Tuning a minibinder against an Appr-1-p processing domain protein

The starting design is a 77-residue minibinder, and its target is an Appr-1-p processing domain protein from Pseudothermotoga lettingae.

Target sequence: MILRTFRYEDVSVEIVEDDITRQETDIIVNAANSYLRHGGGVAGAIVKAGGEEIQKESDEYIEKYGSVPVSGVAVTGAGKLRARYIFHAVGPVWGEGNEHVKLYNTVKNVLLKANELREKSISIPAISSGTFGFPKKTARRFS

Starting binder sequence: RRRFRLPGLTANAFLVIRSSSSSSRPRPRAAPLVRALDRFPARAEAGEDEDGEEDDIAGAILAVAAGSSDFSFRVRR

Here is the predicted structure of the unmutated complex.
């Protein structure tokens, strides 16, 4: 179900409430941890629906390149999912400092990678650790 | 409290971003998906926030990515 639609130039952005693992966009983004160990949440659902080859390719990535830093993106195939790729994006953990910049950079890196691969559509879930646990040192400074 | 609000946003909500510009135009195809985000530079925080605007595309992107139905940049850092 589409909740909201925004348009800018030739780009549309929809906010959708549905099952991200069933989307047919070229890319489905995974809310990953730095070790690409897909145990629960969106990551667990992606491996459950797409098959263990997603986890296997993730393990091979880690073996070759090491852990994925915050704001980093690792790319695997999508297994049985209808996307071409899964982008495993590592978002910030609230409370670590600079969460807003790190979140912005994570999303930017995801979109840059999609454009590098010349893909035209992408589904992006919540990719930070949520909004829990942030310290009160006015940490934040917002807007 | 003035902030970008997305009533009804749940943990199952996600973004679908699509571009149609790359197929038939010979001109630049540079980073069309990124442009939607670039409309929300860090300087957006410097302005007065009245209420969430529906054309705040970058705000919408970041709110969903943060998993927050009430995304506020009021956090001090």
């Amino acid at each position: 179900m589409i909740l909201r639609t925004f348009r800018y130039e030739d780009v549309s952005v929809e906010i959708v409430e549905d099952d991200i693992t069933r989307q047919e966009t070229d890319i489905i983004v995974n809310a990953a941890n730095s070790y690409l160990r897909h145990g629960g949440g969106v990551a667990g659902a992606i491996v459950k629906a797409g098959g263990e080859e997603i986890q296997k390719e993730s393990d091979e990535y880690i073996e070759k390149y090491g852990s994925v830093p915050v704001s980093g993106v690792a790319v695997t195939g999508a297994g049985k999912l209808r996307a071409r790729y899964i982008f495993h994006a590592v978002g910030p953990v609230w409370g670590e400092g600079n969460e807003h910049v790190k979140l912005y950079n994570t999303v930017k890196n995801v979109l840059l990678k999609a454009n590098e691969l010349r893909e035209k559509s992408i589904s992006i879930p919540a990719i930070s650790s949520g909004t829990f646990g942030f310290p009160k040192k006015t940490a934040r400074r917002f807007s | 409290r003035r902030r970008f609000r997305l009533p009804g946003l749940t943990a199952n909500a996600f973004l679908v971003i699509r571009s149609s510009s790359s197929s038939s135009r010979p001109r630049p195809r540079a980073a069309p998906l990124v442009r939607a985000l670039d409309r929300f530079p860090a300087r957006a925080e410097a302005g007065e926030d009245e209420d969430g605007e529906e054309d705040d595309i970058a705000g919408a992107i970041l709110a969903v990515a943060a998993g927050s139905s009430d995304f506020s940049f009021r956090v001090r850092r």

The binder's second strand lies between two target segments, making backbone hydrogen bonds with S12, E14 and V16 on one side and K120, I122 and I124 on the other. Its first helix rests against the target helix bearing Y104 and L111, while its second helix covers target F6, V13 and I15. All structures here are predicted, and every binding outcome is computed from them rather than measured. Each candidate is made from the running best and compared with it.

The first candidate is A30F. As a result of this swap, predicted affinity is gained. The binder's loop alanine has no lasting contact, whereas phenylalanine settles among target L111, A114, N115, K120, S121 and I122, and its backbone hydrogen-bonds to N115. Binder P28 and R29 also engage, although L33 leaves target L111 and N115. The ring probably fills a partly hydrophobic hollow and anchors the loop. This becomes the running best.

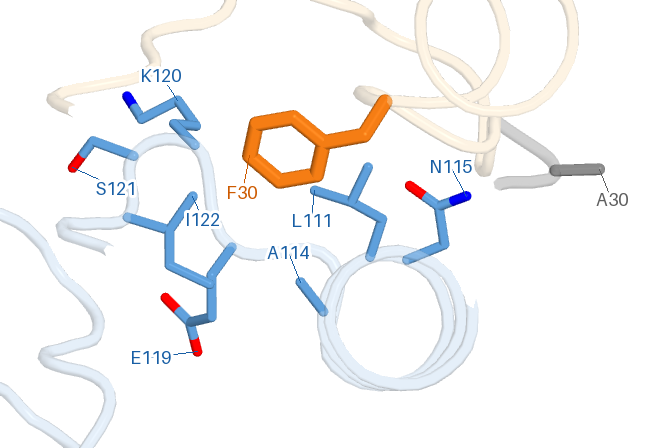
A30F near target L111, N115 and I122, with the old binder laid onto the new pose, the old side chain gray, the new one orange and target residues blue. Each close-up shows one of several predicted models, with close polar atoms joined by dashes; some don't hold up in repeat predictions, and the text doesn't count them.

With L37I+A65V+R76Y, the binder is predicted to hold the target about as firmly. Both helix positions, 37 and 65, add contact with target V107, and the new tyrosine near the binder's end reaches target V101 and Y104. Binder D38, however, loses its hydrogen bond to Y104. The extra packing brings no net benefit, and the swaps are dropped.

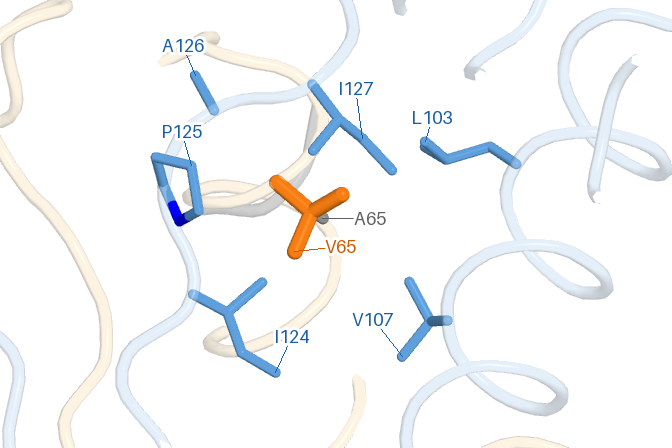
A65V beside target L103, V107 and I127.

The sequence containing V64W+D70Y+F73L is expected to bind more loosely. In the binder's second helix, valine sits against target I15, but tryptophan only grazes I124, P125 and A126. In the third strand, leucine gives up the phenylalanine's contacts with target H100 and Y104, and position 70 stays unengaged. Either loss of packing could be responsible. The running best stands.

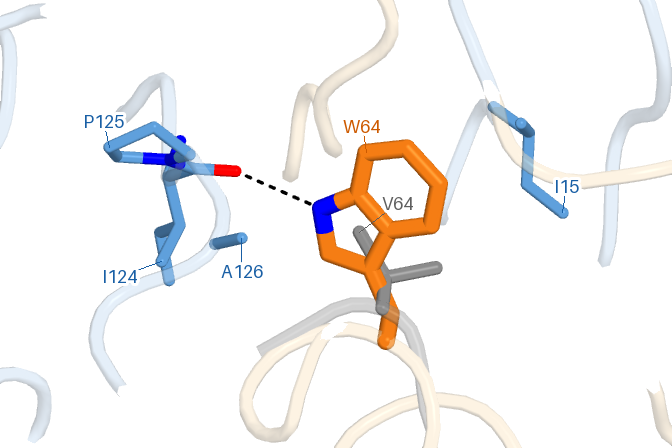
V64W with target I15, I124, P125 and A126.

If the binder is edited by V16R+P41R+D56E, it is predicted to bind far more strongly. Binder R16 keeps the valine's strand pairing and adds a salt bridge to target E14, a hydrogen bond to Q23 and contact with T25. In the first helix, R41 reaches target V101 as well as Y104. In the second, E56 forms a salt bridge with target R4 and leans on F6, which the shorter aspartate only brushes. Long side chains meeting opposite charges plausibly help, though the credit cannot be divided. All three swaps are carried forward.

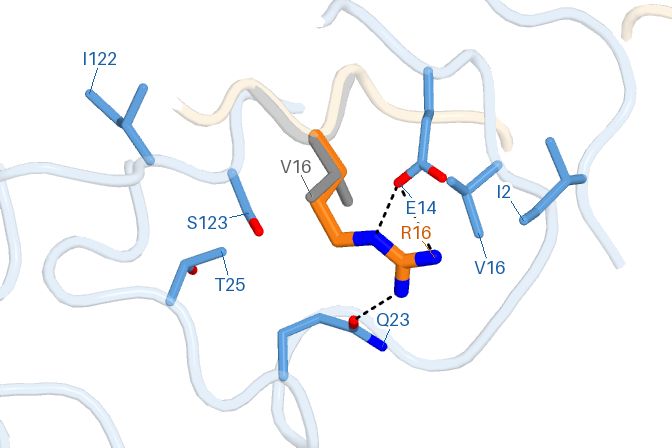
V16R near target E14, V16, Q23 and T25.

As a result of F14Y+L37E, predicted affinity is lost. The tyrosine retains the binder phenylalanine's strand contacts, adding target P125 and a hydrogen bond to Q23. Glutamate at binder position 37 still touches target Y104, but puts a charge where leucine offers a nonpolar surface. That may be the cost, although the contacts do not settle it. Neither swap is kept.

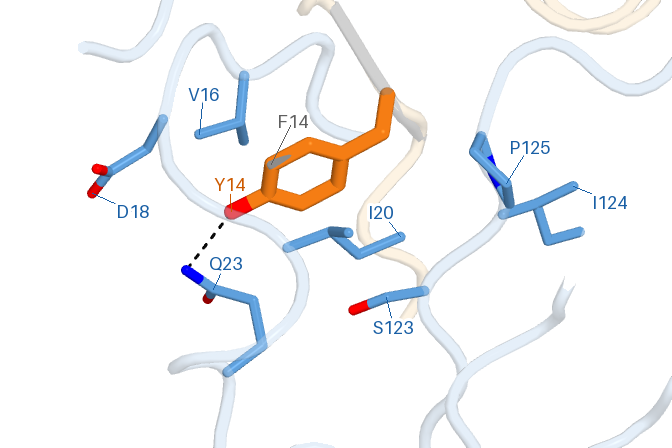
F14Y among target V16, I20, Q23 and P125.

With I17V+A31P+L62Q, the modelled binder holds the target far less firmly. Valine keeps the strand's contacts with target V13 and I122, and glutamine still meets target Y104, but the first is smaller and the second more polar than the residue it replaces. Proline, early in the first helix, presses on target N115, while binder P28 and the F30 backbone lose their hold on that residue. A disturbed loop anchor and poorer hydrophobic packing are both possible causes. The candidate is discarded.

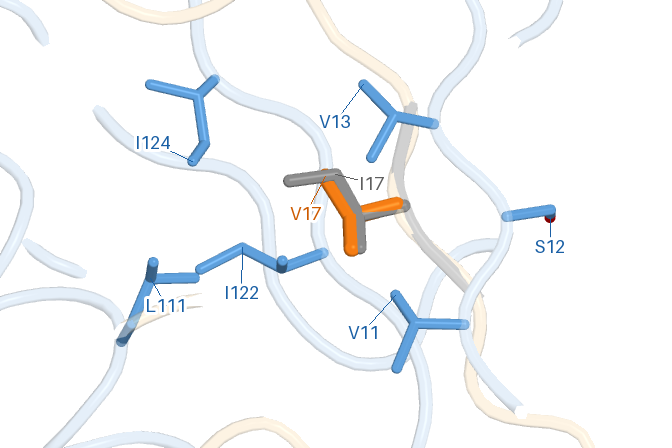
I17V near target V13, I122 and I124.

The sequence containing F71N is predicted to bind with essentially unchanged tightness. Asparagine abandons the phenylalanine's contact with target L103, and binder L62 and F73 slip off target Y104. This part of the third strand seems to contribute little, but the swap offers no advantage and is not adopted.

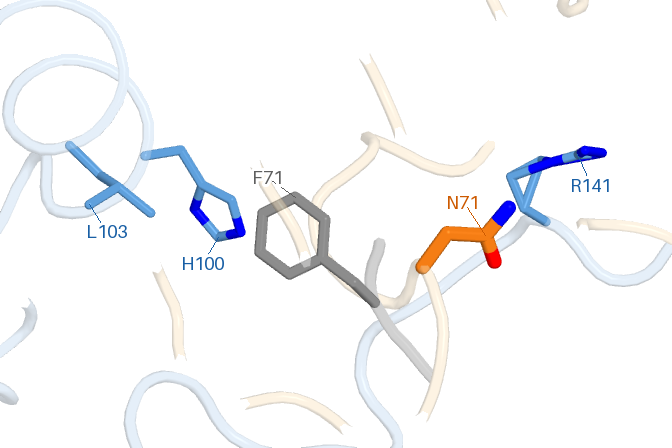
F71N with target H100 and L103.

If the binder is edited by L15E+I17M+R76H, it is expected to bind far less strongly. Binder L15 and I17 pair with target I124 and I122 and supply hydrophobic packing. Their replacements make no stable contact, and the binder shifts position. Histidine also loses the arginine's faint touch on target N98. A charge on the strand's nonpolar face is a likely culprit, though methionine may share the blame. The running best is retained.

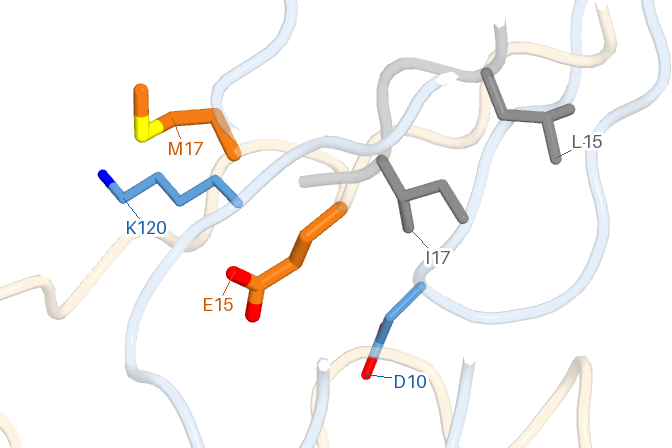
I17M and L15E with target D10 and K120, the old binder laid onto the new pose.

As a result of I57V, predicted affinity is neither gained nor lost. Valine in the binder's second helix touches target F6 and Y8 just as isoleucine does, so this aromatic patch appears to tolerate a slightly smaller partner. Isoleucine stays.

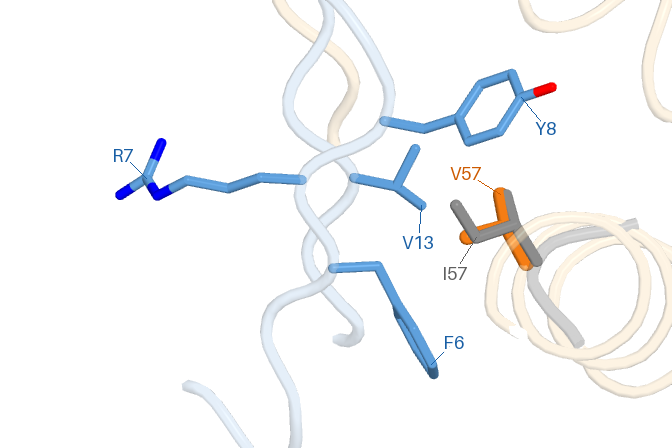
I57V beside target F6, Y8 and V13.

With A31Q, the binder is computed to hold the target about as firmly. Glutamine hydrogen-bonds to target N115, which alanine only skims, while binder F30 trades its packing against N115 for target E119. The new bond may do little more than replace one with water, and the swap is set aside.

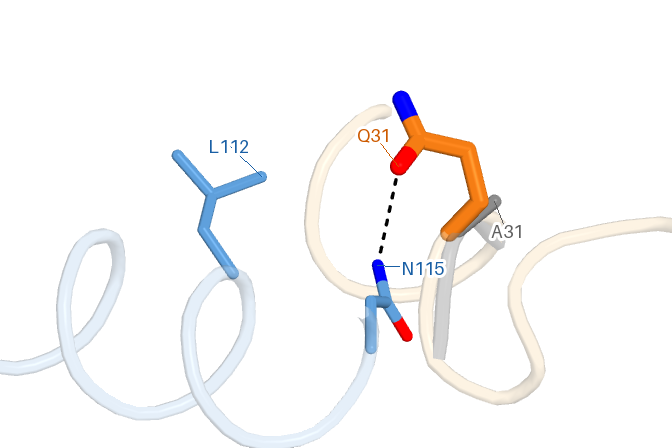
A31Q near target L112 and N115.

The sequence containing I17D+F30M is predicted to bind far more loosely. Aspartate loses the isoleucine's strand pairing and its contacts with target V13 and I122, and the binder moves. Methionine keeps target L111, K120 and S121 but no longer reaches A114 or I122. Both swaps strip hydrophobic cover from I122, which may explain the size of the drop. Both are rejected.

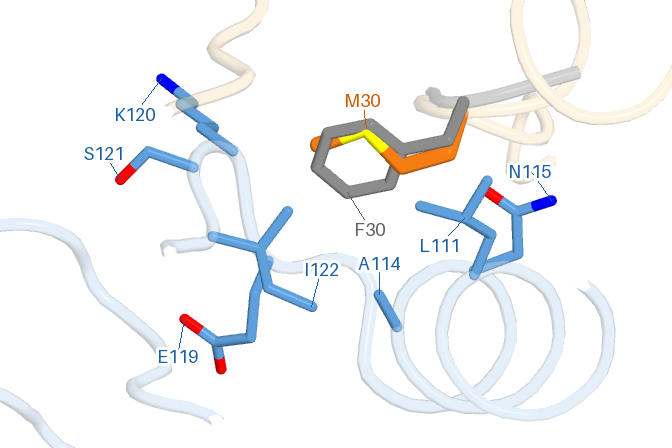
F30M among target L111, A114, K120 and I122.

If the binder is edited by R18K+S21E, it is expected to bind about as strongly. Lysine preserves the backbone pairing with target S12 but loses the salt bridge to E14, while glutamate in the following loop gains one with target K120. The two changes may cancel, and the running best stays.

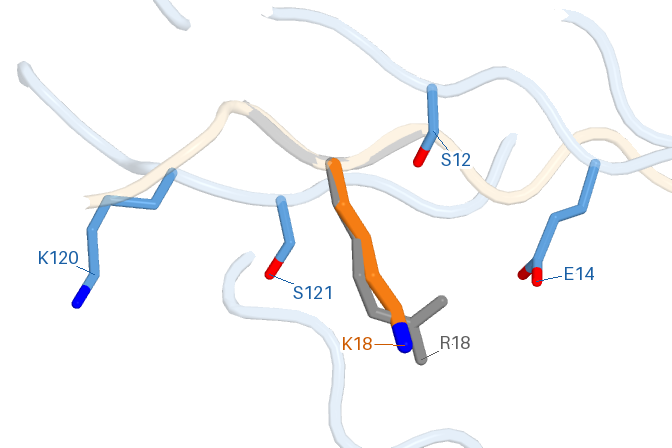
R18K near target S12, E14 and K120.

As a result of R1S+A13S, predicted affinity is gained. Binder position 1 has no regular contact in either form. At the start of the second strand, serine, like alanine, only brushes target V16, E17 and their surroundings. Binder N12 gains a backbone hydrogen bond with target D18, perhaps extending the pairing, but the contacts offer no firm explanation. This pair joins the running best.

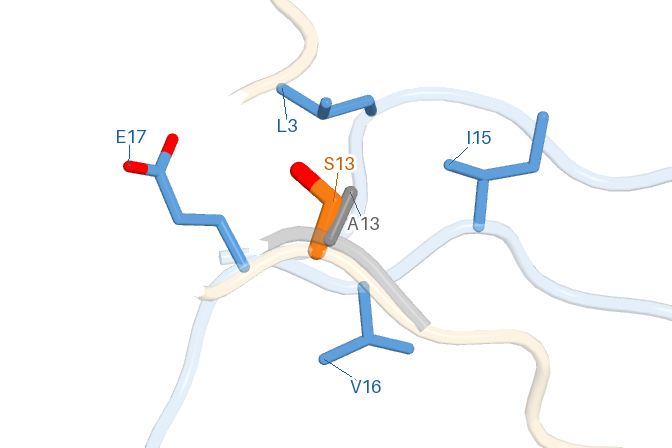
A13S with target L3, I15, V16 and E17.

With L15Y+R35H, the modelled binder holds the target far less firmly. Tyrosine keeps the backbone bond to target I124, but its side chain meets V13 instead of I124. In the first helix, histidine loses the salt bridge to target E9, although binder R27 picks one up. The large, polar-tipped ring may fit poorly between the strands, but its effect is not isolated. Neither swap survives.

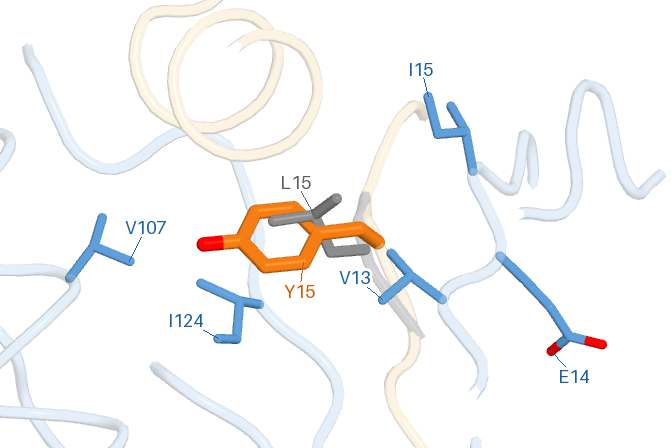
L15Y near target V13, I15 and I124.

The sequence containing S72E is predicted to bind with much the same tightness. This third-strand residue hydrogen-bonds to target H100 through its backbone, which glutamate does equally well. Serine is retained.

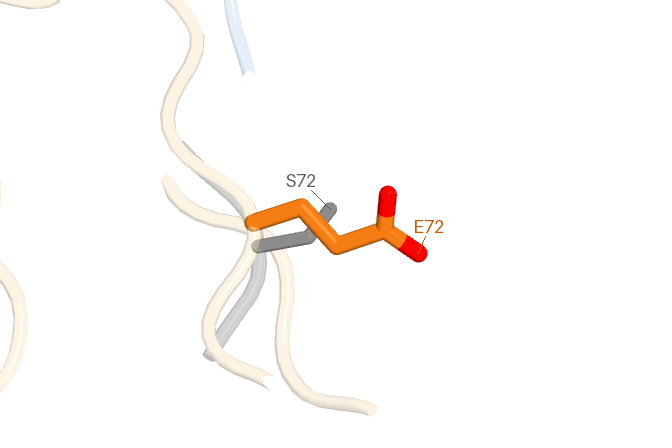
S72E, with no target residue close enough to be drawn.

If the binder is edited by T10G, it is expected to bind about as strongly. Glycine loses the loop threonine's hydrogen bond and packing with target E17, but binder N12 and S13 form new bonds to that residue and apparently compensate. The swap is not kept.

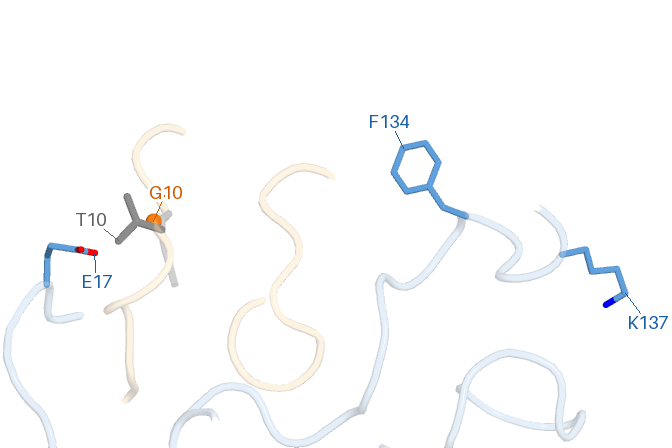
T10G with target E17, F134 and K137.

As a result of V34I, predicted affinity is neither gained nor lost. Either residue in the binder's first helix lies against target K108, L111 and L112, so the added carbon finds no new partner. Valine remains.

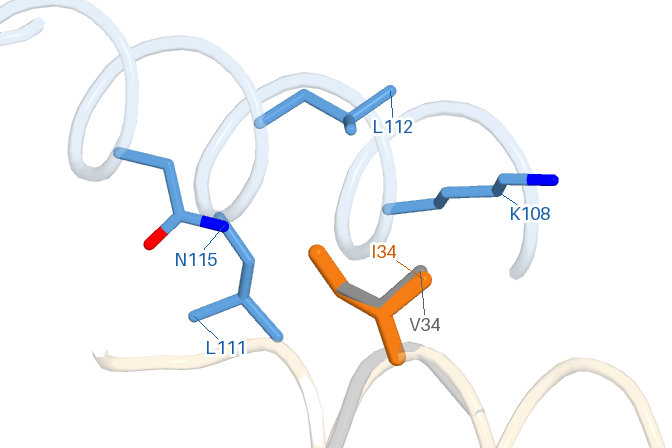
V34I beside target K108, L111 and L112.

With S23E+V34I+E48D, the binder is computed to hold the target about as firmly. Isoleucine again reproduces the valine's contacts, and binder loop positions 23 and 48 stay off the interface before and after. The running best is unchanged.

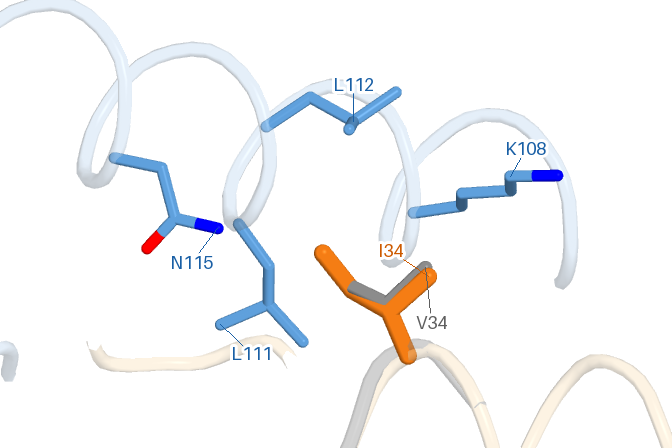
V34I in this combination, with target K108, L111, L112 and N115.

The sequence containing L9V is predicted to bind with similar tightness. Valine in the binder loop rests on target I15, which leucine only grazes. Binder N12 loses its backbone bond to target D18, suggesting that this bond is not decisive. The swap is left out.

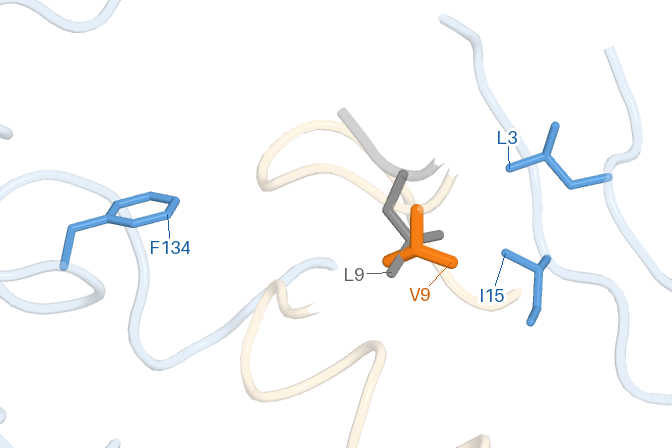
L9V near target L3, I15 and F134.

The best design overall therefore carries R1S+A13S+V16R+A30F+P41R+D56E and is predicted to bind far more strongly than the start, with a confidently modelled interface.

Final binder sequence: SRRFRLPGLTANSFLRIRSSSSSSRPRPRFAPLVRALDRFRARAEAGEDEDGEEDEIAGAILAVAAGSSDFSFRVRR

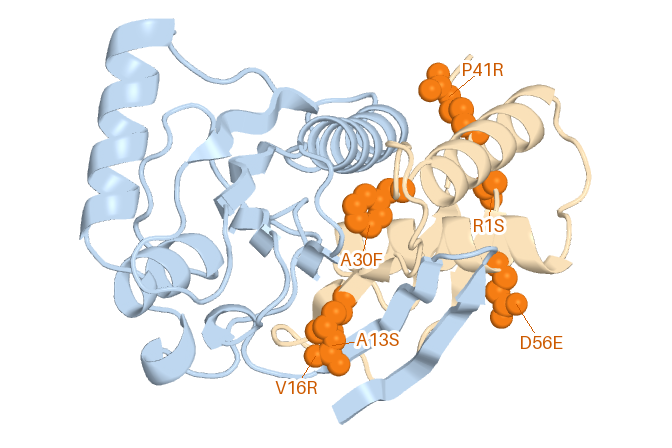
The final complex, with the target pale blue, the binder pale orange and the side chains that differ from the start as orange spheres.

The predictions favor a binder strand that pairs with the target on both edges, with F14 near target I20, L15 against target I124, and I17 against target V13 and I122. They also favor a large aromatic at binder position 30, beside target L111 and I122, the one gain traced to a single swap. Around this core, long charged side chains do well as a group: binder R16 facing target E14, E56 facing target R4, and R41 lying over target V101 and Y104. Modest changes among aliphatic residues at binder positions 9, 34 and 57 make little difference, nor do the swaps tried at 10, 71 and 72.

The predictions argue most against altering binder L15 or I17, especially to an acid, since every candidate changing either fares far worse, though always with other swaps present. On similarly shared evidence, they discourage proline at binder position 31, tryptophan at 64, loss of the rings at 30 and 73, and polar replacements for the leucines at 37 and 62 that face target Y104.